Biochemist: An arginine on a helix of our target, ribonuclease III from Iridoviridae, pairs with an aspartate of the starting nanobody. Both chains are numbered sequentially, without an antibody scheme.

Target: MASLIISKLNEYCQKKNIPYPVYKITNMDVNIGVTVKLEVEGAVFTNTRENKTLAKIACAEQAVRVLNVDDFLENYKKMKPTYRIVKINFDELWDNNVDEVTVVVKRKGKTTTLKEITLGKTCVEIVED

Starting binder: EVQLVESGGGLVQPGGSLRLSCAASGGTLSSTAMGWFRQAPGKEREFVAAINRNTGDAAYADSVKGRFTISADNSKNTAYLQMNSLKPEDTAVYYCAKYGWSPNADWGQGTLVTVSS

Backbone model:
Amino acid sequence: MASLIISKLNEYCQKKNIPYPVYKITNMDVNIGVTVKLEVEGAVFTNTRENKTLAKIACAEQAVRVLNVDDFLENYKKMKPTYRIVKINFDELWDNNVDEVTVVVKRKGKTTTLKEITLGKTCVEIVED
Amino acid sequence: EVQLVESGGGLVQPGGSLRLSCAASGGTLSSTAMGWFRQAPGKEREFVAAINRNTGDAAYADSVKGRFTISADNSKNTAYLQMNSLKPEDTAVYYCAKYGWSPNADWGQGTLVTVSS
């Protein structure tokens, strides 16, 4: 849980190509607690909690909310399509008097039928994310 | 690209108040996060406040907590910085910024706030 929010903020900085978050203890007091100052993307977040770890988490949570980090990360995935190649071998199917093969791809709840595969080839490459 | 224009600066006595405005020009704000920075003569630009326009979540530099309030009016594509109990140390050029998809901020000319007797 705690490492997730801190890792999320690091990912935000990495993907935006900005400096990683910087955390500093600015005060420690037995009656008040530990104060941590977080600087990220020029913004400053300061929180006091009973220990350093909790104060650090509080700063990171505030940063994620104020800078709308989740929105950026969700939309970042949509900006850069990825592809992979899948090879399917049809050799044994053709040997048994098969006249036609249809390849169907299901993706994100949607079904897509690829074009008919040319006979005489042993593989089909399907390019996808 | 949307440009941000700052206004509302001026000369004010210590203990006084000012409200700065940051209006979008050339389009609609697509960013949900906005902030205010300031730069005093001979000093580096420093963070003042930021707000998530959708949630109202805000953060403030320690030096202005309790005195300054950041807000937004999405119907007007405008962010505000209400500055109360002003001190001579608040004298600076104030810049508005958006936390958009680009890491580069295009700083405008800013608006000068002078706090002096």
């Amino acid at each position: 849980m705690a490492s997730l929010i801190i890792s999320k903020l690091n990912e935000y900085c990495q993907k935006k190509n900005i400096p990683y978050p910087v955390y500093k203890i600015t005060n420690m007091d037995v009656n008040i607690g530990v104060t941590v100052k977080l600087e990220v993307e020029g913004a400053v977040f300061t929180n006091t909690r009973e220990n350093k770890t909790l104060a650090k988490i509080a700063c990171a949570e505030q940063a994620v909310r104020v800078l709308n980090v989740d929105d950026f990360l969700e939309n970042y995935k949509k900006m850069k399509p990825t592809y992979r190649i899948v090879k399917i071998n049809f050799d044994e199917l053709w040997d048994n008097n098969v006249d036609e093969v249809t390849v169907v791809v299901k993706r994100k709840g949607k079904t897509t039928t690829l074009k008919e595969i040319t006979l005489g080839k042993t593989c089909v490459e399907i390019v996808e994310d | 690209e949307v440009q941000l224009v700052e206004s509302g600066g001026g000369l004010v006595q210590p203990g006084g108040s000012l409200r700065l405005s940051c209006a979008a020009s050339g389009g609609t704000l697509s960013s949900t996060a906005m902030g205010w920075f300031r730069q005093a003569p001979g000093k580096e630009r420093e963070f003042v406040a930021a707000i998530n326009r959708n949630t109202g979540d805000a953060a403030y530099a320690d030096s202005v907590k309790g005195r300054f309030t950041i807000s937004a009016d999405n119907s007007k594509n405008t962010a505000y910085l209400q500055m109360n109990s002003l001190k001579p140390e608040d004298t600076a050029v104030y810049y508005c910024a958006k936390y958009g998809w680009s890491p580069n901020a295009d700083w405008g000319q800013g608006t000068l706030v002078t706090v002096s007797s």

Structural biologist: That is target Arg65, which the binder's CDR2 loop meets along with Val66. CDR1 lies against target Leu67 and Asn68, the framework covers Gly42 to Thr46, and CDR3 reaches Lys16, Glu41 and the helix bearing Phe72. All structures and binding effects here are model predictions, so experiments might show something different.

Biochemist: The first mutant carries A33P and W101F. Binder Ala33 in CDR1 rests on target Leu67, and Trp101 in CDR3 on target Phe72, Asn75, Tyr76 and Met79. True or false: it outperforms the starting binder.

Structural biologist: True, it is predicted to bind better and becomes the reference, the best design so far, on which we build. Pro33 touches target Leu67 and Asn68, while Phe101 keeps Phe72 and Asn75. Binder Tyr99 gains a hydrogen bond to the target's Glu41 backbone, and Thr32 loses its bond to Asn68. Proline may steady the loop, or the smaller ring may fit better; their effects cannot be separated.

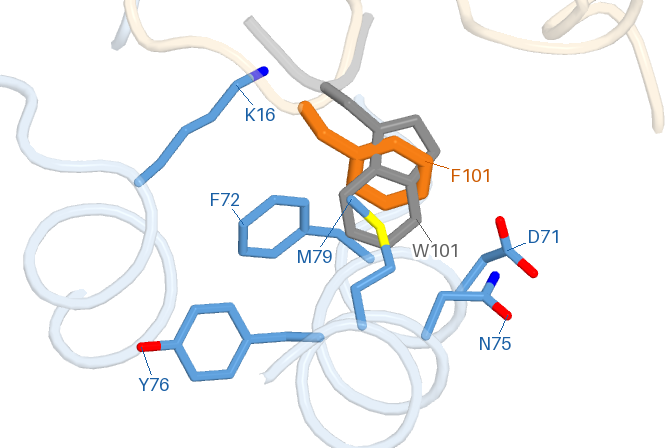
W101F near target Phe72, Asn75, Tyr76 and Met79, with the old side chain gray, the new one orange and target residues blue. The close-ups each come from a single predicted structure, whose polar contacts are dashed; only those that persist from model to model count as bonds in the text.

Biochemist: Next come P33A and N52Y. Binder Pro33 meets target Leu67 and Asn68, while Asn52 hydrogen-bonds to the target's Arg65 backbone and touches Val66 and Asn68. Should this pair be avoided?

Structural biologist: Yes, predicted binding drops sharply. Ala33 only grazes the target, and Tyr52 leans on Arg65 without the hydrogen bond. The ring may be too large for asparagine's place, though losing proline could also contribute.

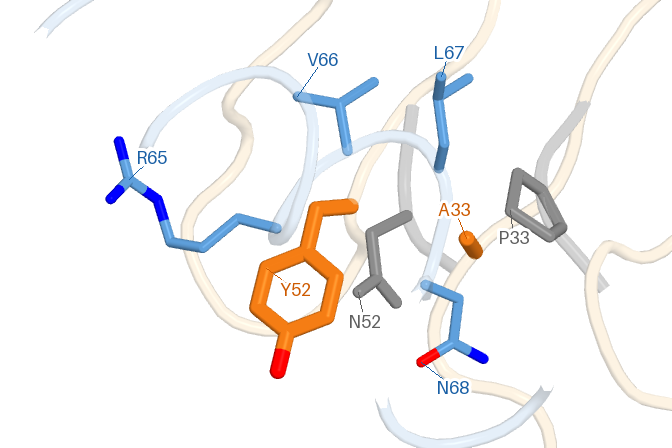
N52Y and P33A beside target Arg65, Val66, Leu67 and Asn68.

Biochemist: Binder Asp57 forms the salt bridge with target Arg65 and touches Val66; Pro103 brushes target Lys16, Asn17 and Ile18. Do D57I and P103Y strengthen binding?

Structural biologist: No, predicted binding gets much weaker. The mutant cannot be placed reliably, so its contacts are unknown. Isoleucine has no charge to pair with arginine, which is a plausible cause.

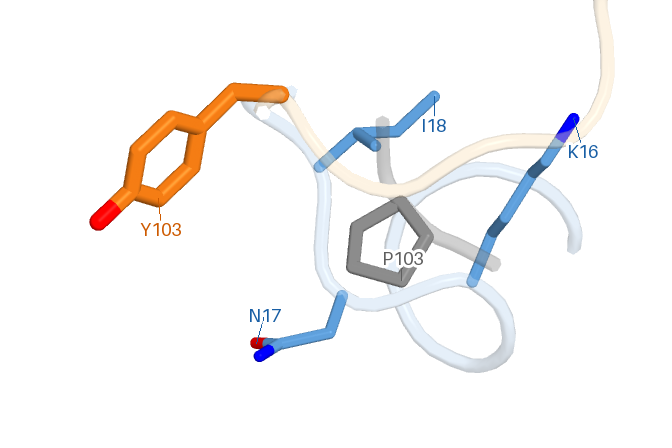
P103Y laid onto the reference pose, near target Lys16, Asn17 and Ile18.

Biochemist: P33S replaces the proline against target Leu67 and Asn68, and D57E lengthens the acid paired with Arg65. Will the target be bound less tightly?

Structural biologist: No, about as tightly in the prediction, so the reference stays. Ser33 hydrogen-bonds to the target backbone at Arg65 and Val66, and Glu57 keeps the salt bridge. The binder shifts, losing some framework packing while its Asp62 pairs with target Lys37. The gains may offset the losses.

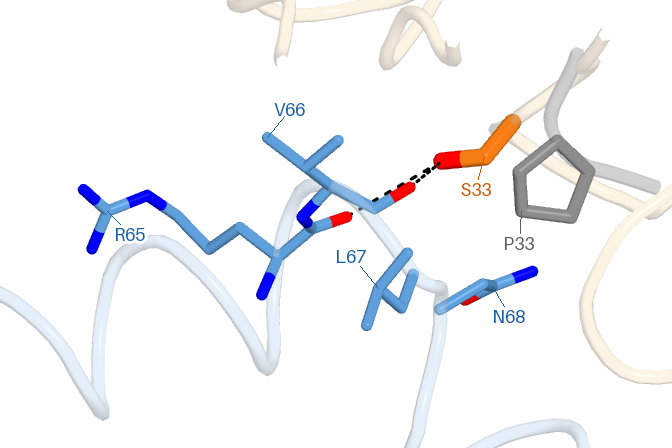
P33S beside target Arg65, Val66, Leu67 and Asn68.

Biochemist: P33F changes that same proline, and I51L alters a CDR2 residue that just reaches target Val66. True or false: this mutant outperforms the reference.

Structural biologist: False, it is predicted to bind far worse, with no trustworthy binding geometry. Phenylalanine may crowd the target around Leu67, although the leucine could also disturb CDR2.

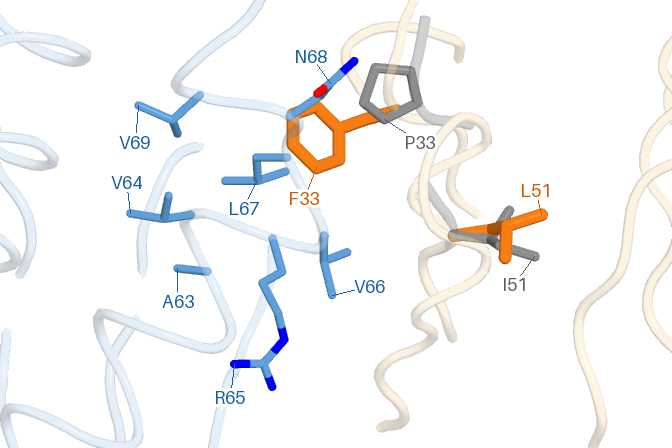
P33F and I51L laid onto the reference pose, with target Ala63 through Val69.

Biochemist: Binder Ser31 in CDR1 has no lasting target contact, while Asp57 pairs with target Arg65. Should S31D with D57E be avoided?

Structural biologist: Yes, computed binding drops. Glu57 retains the salt bridge and Asp31 skims target Asn68, but binder Ala58 and Tyr99 lose their hydrogen bonds to target Gln62 and Glu41. Either the added charge or the longer acid could be responsible.

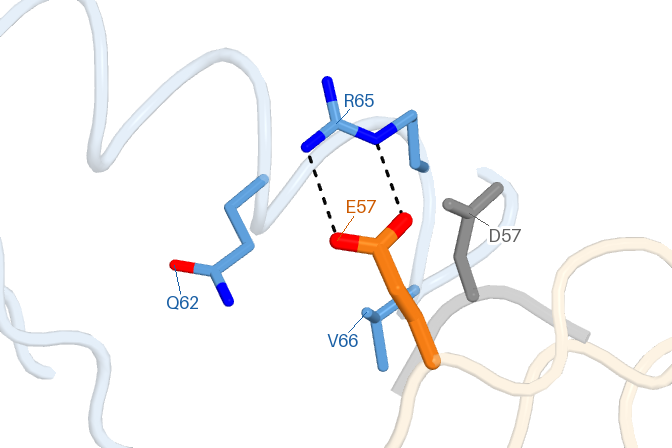
D57E with target Gln62, Arg65 and Val66.

Biochemist: The backbone of binder Gly100 hydrogen-bonds to target Lys16, and Phe101 lies on target Phe72 and Asn75. Do G100K and F101L strengthen binding?

Structural biologist: No, modelled binding gets weaker. Lys100 preserves the backbone bond, but Leu101 keeps only Phe72, and Tyr99 loses its hydrogen bond. Leucine may cover this helix less well than a flat ring, and lysine may be unwelcome near the positive Lys16.

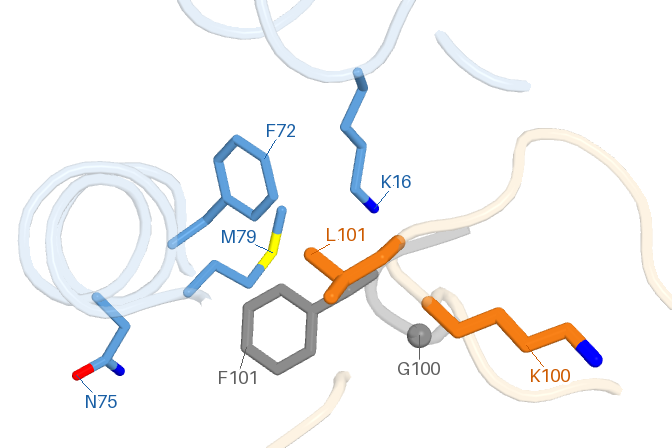
F101L and G100K with target Lys16, Phe72, Asn75 and Met79.

Biochemist: Now P33S joins P103D, replacing the prolines against target Leu67 and Asn68 and loosely beside Lys16 to Ile18. Will the target be bound less tightly?

Structural biologist: Yes, less tightly by prediction. Ser33 bonds to the target's Val66 backbone and touches Leu67, Asp103 finds no steady partner, and binder Ala58 loses its bond to Gln62. Removing both prolines may loosen the loops.

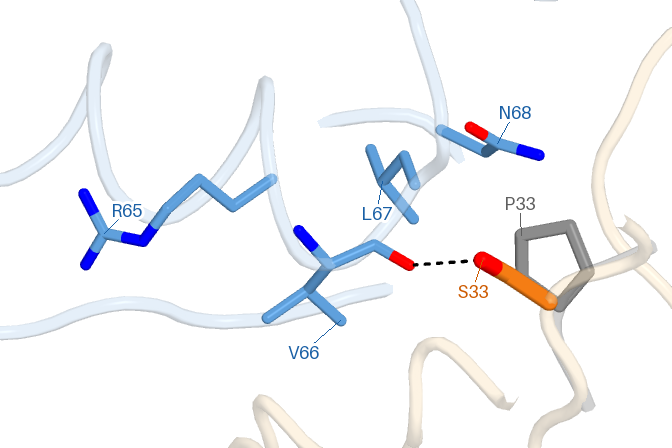
P33S with target Arg65 through Asn68.

Biochemist: In CDR3, Ser102 and Pro103 both graze the target around Lys16. True or false: S102E with P103Q outperforms the reference.

Structural biologist: False, the two roughly tie in predicted binding, and the reference stands. Neither new residue holds a target contact, and Tyr99 loses its hydrogen bond. These side chains appear peripheral.

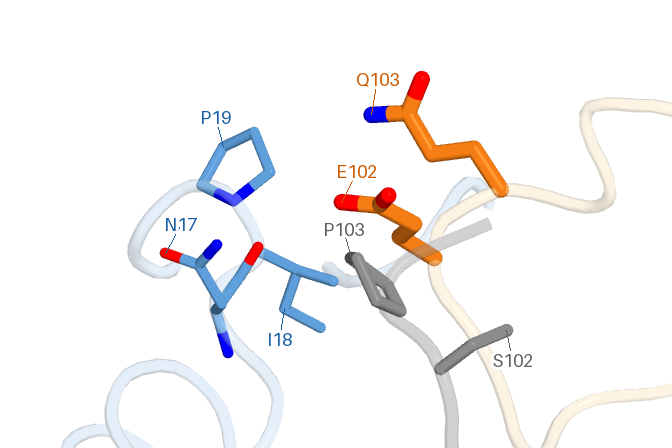
P103Q and S102E near target Asn17, Ile18 and Pro19, with the reference laid onto the new pose.

Biochemist: Binder Ile51 lightly touches target Val66, and Asp57 meets both Val66 and the charge of Arg65. Should I51V with D57S be avoided?

Structural biologist: Yes, expected binding falls steeply. Val51 still brushes Val66, while Ser57 touches Arg65 without a salt bridge. With so conservative a substitution at 51, the missing charge is the likelier cause.

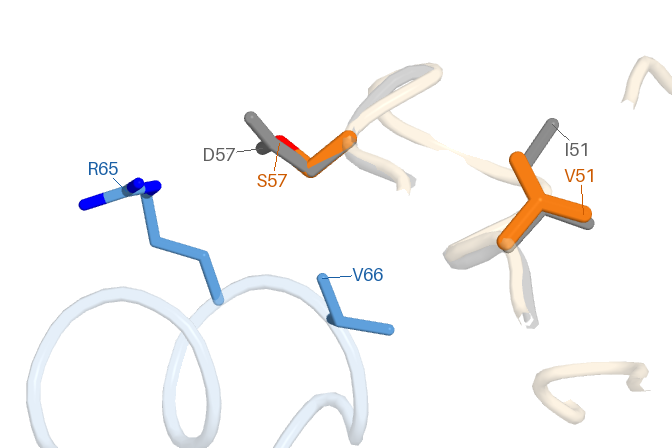
D57S and I51V beside target Arg65 and Val66.

Biochemist: Binder Asn52 bonds to the target's Arg65 backbone, and Gly100 to target Lys16. Do N52Q and G100K strengthen binding?

Structural biologist: No, it is predicted to weaken. Both bonds disappear: Gln52 rests on target Arg65 and Val66, and Lys100 hardly reaches Asn68 and Asp71. The binder shifts and loses some framework packing. Since Lys100 keeps its bond alongside F101L, glutamine's extra length may be what moves things.

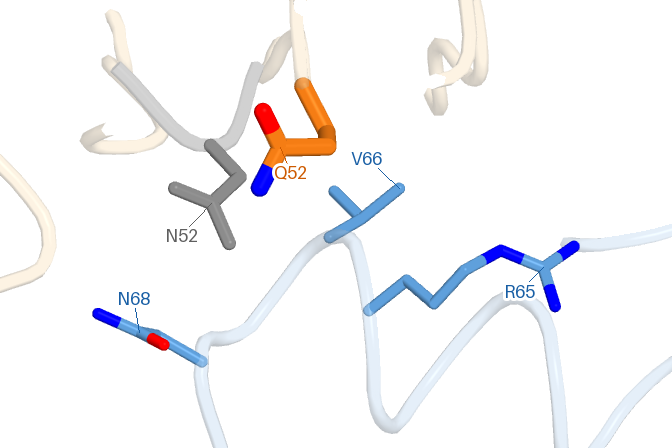
N52Q with target Arg65, Val66 and Asn68.

Biochemist: G100P and F101Y replace the glycine bonded to target Lys16 and the ring on Phe72 and Asn75. Will the target be bound less tightly?

Structural biologist: Yes, the model has it bound less tightly. Pro100 merely skims target Glu41, and Tyr101 has no stable contact. Proline's restricted backbone may pull the ring away, so tyrosine itself is not fairly tested.

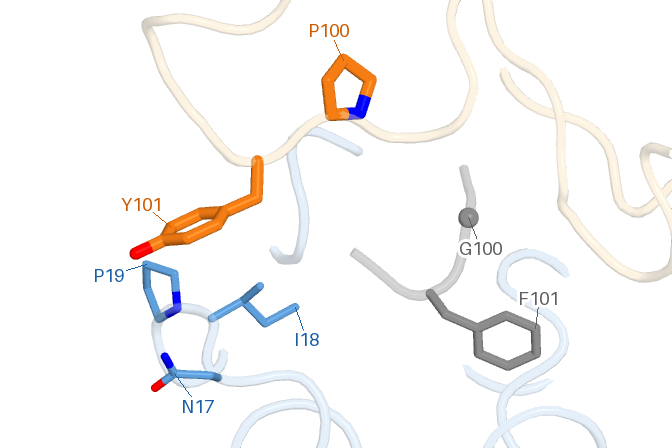
F101Y and G100P with target Asn17, Ile18 and Pro19, the reference laid onto the new pose.

Biochemist: Binder Tyr99 lies against target Glu41 and Leu67 and bonds to the Glu41 backbone; Ser102 brushes target Lys16. True or false: Y99I with S102N outperforms the reference.

Structural biologist: False, predicted binding is about level, so neither substitution is kept. Ile99 retains both packing contacts, while Asn102 has no steady partner. The hydrogen bonds from binder positions 99 and 100 go, but binder Ser31 and Lys65 gain bonds to target Asn68 and Thr46. Hydrophobic bulk may be the main need at 99.

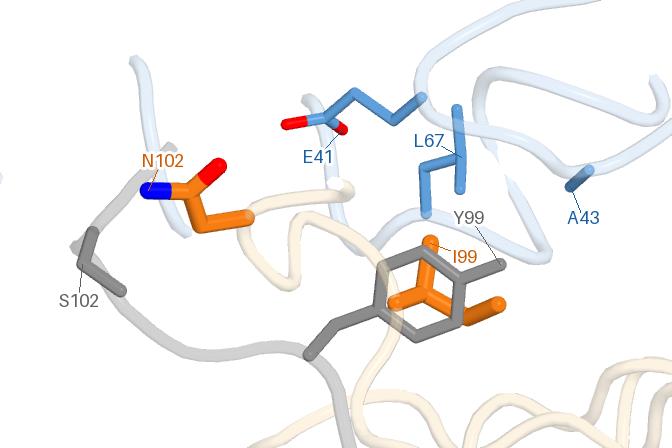
Y99I and S102N with target Glu41, Ala43 and Leu67, the reference laid onto the new pose.

Biochemist: Binder Ile51 is at the fringe of target Val66, and Phe101 covers target Phe72 and Asn75. Should I51F with F101D be avoided?

Structural biologist: Yes, modelled binding drops. Phe51 remains marginal, and Asp101 only grazes target Lys16 and Phe72. A small charged group probably cannot replace the packing between aromatic rings.

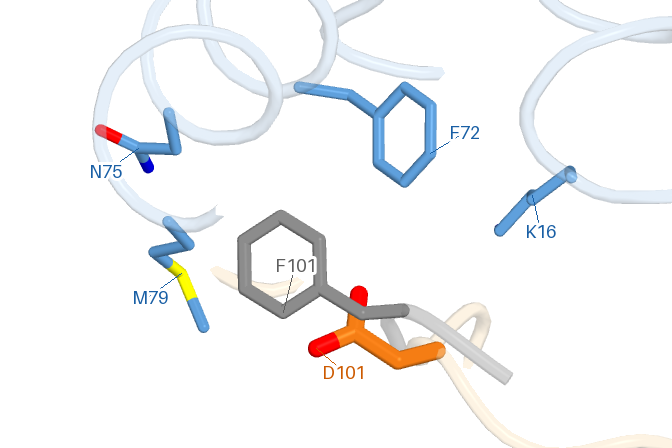
F101D with target Lys16, Phe72, Asn75 and Met79.

Biochemist: D57L and P103M replace the partner of target Arg65 and the proline skirting Lys16 to Ile18. Do they strengthen binding?

Structural biologist: No, computed binding is much weaker, and no dependable arrangement emerges. Isoleucine, serine and leucine at 57 all accompany large losses, which points to the missing acid, although each comes with a second substitution.

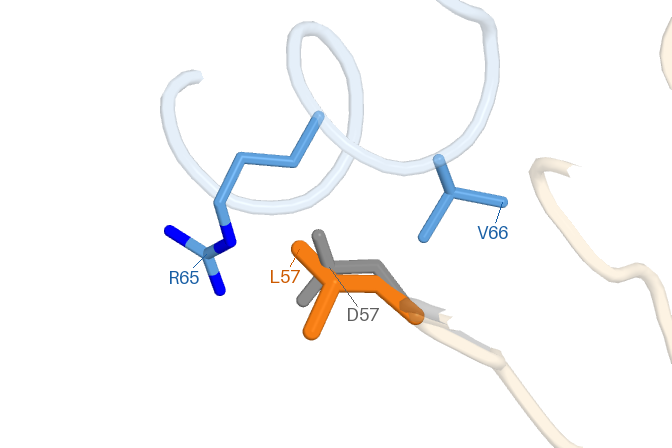
D57L laid onto the reference pose, beside target Arg65 and Val66.

Biochemist: Binder Asn52 holds the target's Arg65 backbone, and Ala59 in CDR2 sits against target Phe45. Will the target be bound less tightly after N52Y and A59H?

Structural biologist: Yes, far less tightly in the prediction, with placement too uncertain to read contacts. Both substitutions add bulk where CDR2 lies close to the target, so crowding is plausible.

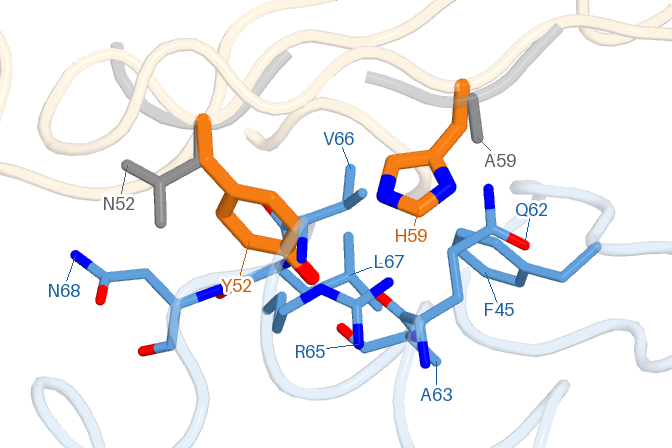
N52Y and A59H laid onto the reference pose, near target Phe45, Gln62, Arg65 and Val66.

Biochemist: Binder Tyr99 rests on target Glu41 and Leu67, and Phe101 on target Phe72 and Asn75. True or false: Y99K with F101V outperforms the reference.

Structural biologist: False, it is predicted to underperform by a wide margin. The pose changes, Lys99 makes no lasting contact even with the acidic Glu41, and Val101 moves onto target Glu41, Gly42 and Ala43. Losing both rings probably unseats CDR3.

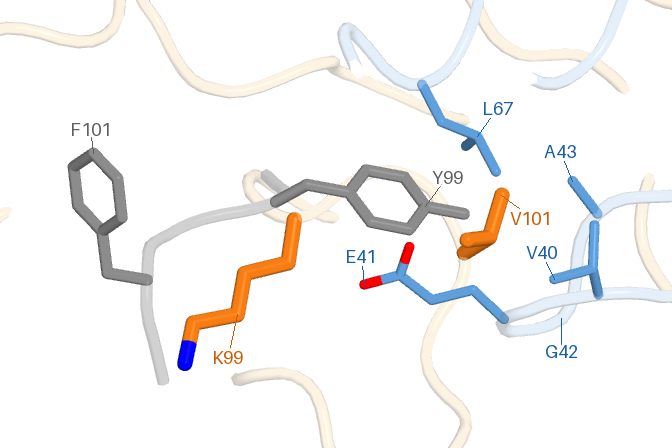
F101V and Y99K near target Glu41, Gly42, Ala43 and Leu67, with the reference laid onto the new pose.

Biochemist: Binder Ala58 in CDR2 bonds through its backbone to target Gln62, and Ser102 grazes target Lys16. Should A58T with S102G be avoided?

Structural biologist: No, the pair boosts predicted binding, and this mutant becomes the reference. Thr58 keeps the backbone bond, and Gly102 lightly touches target Lys16 and Glu41. These nearly unchanged contacts do not explain the gain, and neither substitution can be credited alone.

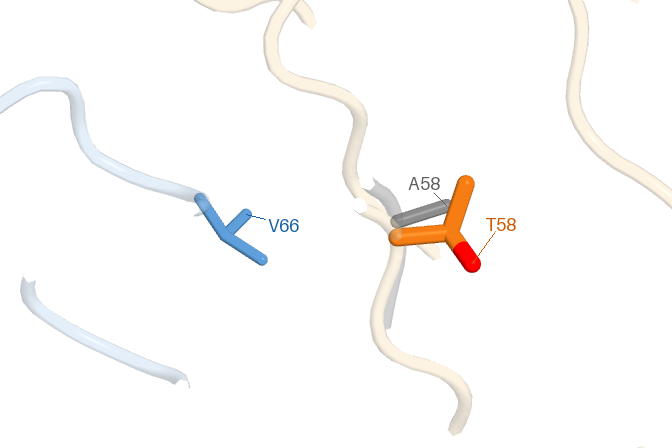
A58T with target Val66.

Biochemist: Which design is best overall?

Structural biologist: That one, carrying A33P, A58T, W101F and S102G. It is predicted to bind far better than the starting nanobody.

Final binder: EVQLVESGGGLVQPGGSLRLSCAASGGTLSSTPMGWFRQAPGKEREFVAAINRNTGDTAYADSVKGRFTISADNSKNTAYLQMNSLKPEDTAVYYCAKYGFGPNADWGQGTLVTVSS

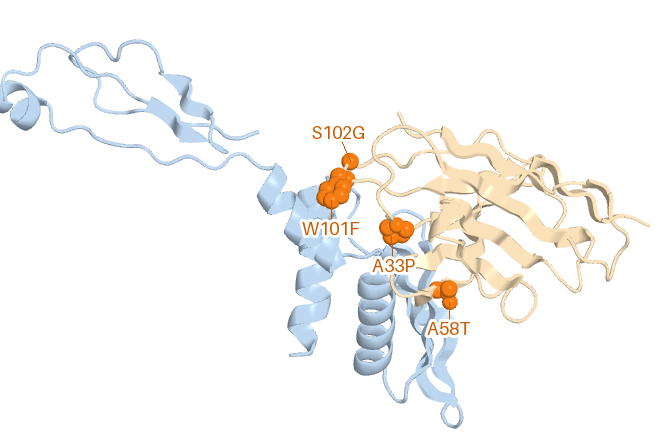
The final complex, with the target pale blue, the binder pale orange and side chains that differ from the start as orange spheres.

Biochemist: So what does this target want from a binder?

Structural biologist: The predictions favor an acid at binder position 57 to pair with target Arg65, and asparagine at 52 to reach that arginine's backbone. They favor a compact residue at 33 against target Leu67 and Asn68: proline is in the best design, while serine gives mixed results. In CDR3, they favor tyrosine or isoleucine at 99 over target Glu41 and Leu67, glycine at 100 beside Lys16, and phenylalanine at 101 against Phe72 and Asn75.

Binder Thr58 and Gly102 are favored as a pair. Framework Phe37 and Phe47, never varied, cover target Gly42 to Val44, with binder Ala59 against Phe45 nearby. Because every mutant carries two substitutions, single-position preferences remain inferences, but the predictions argue against an uncharged residue at 57, large rings at 33 or 52, and giving up the hydrophobic packing at 99 and 101.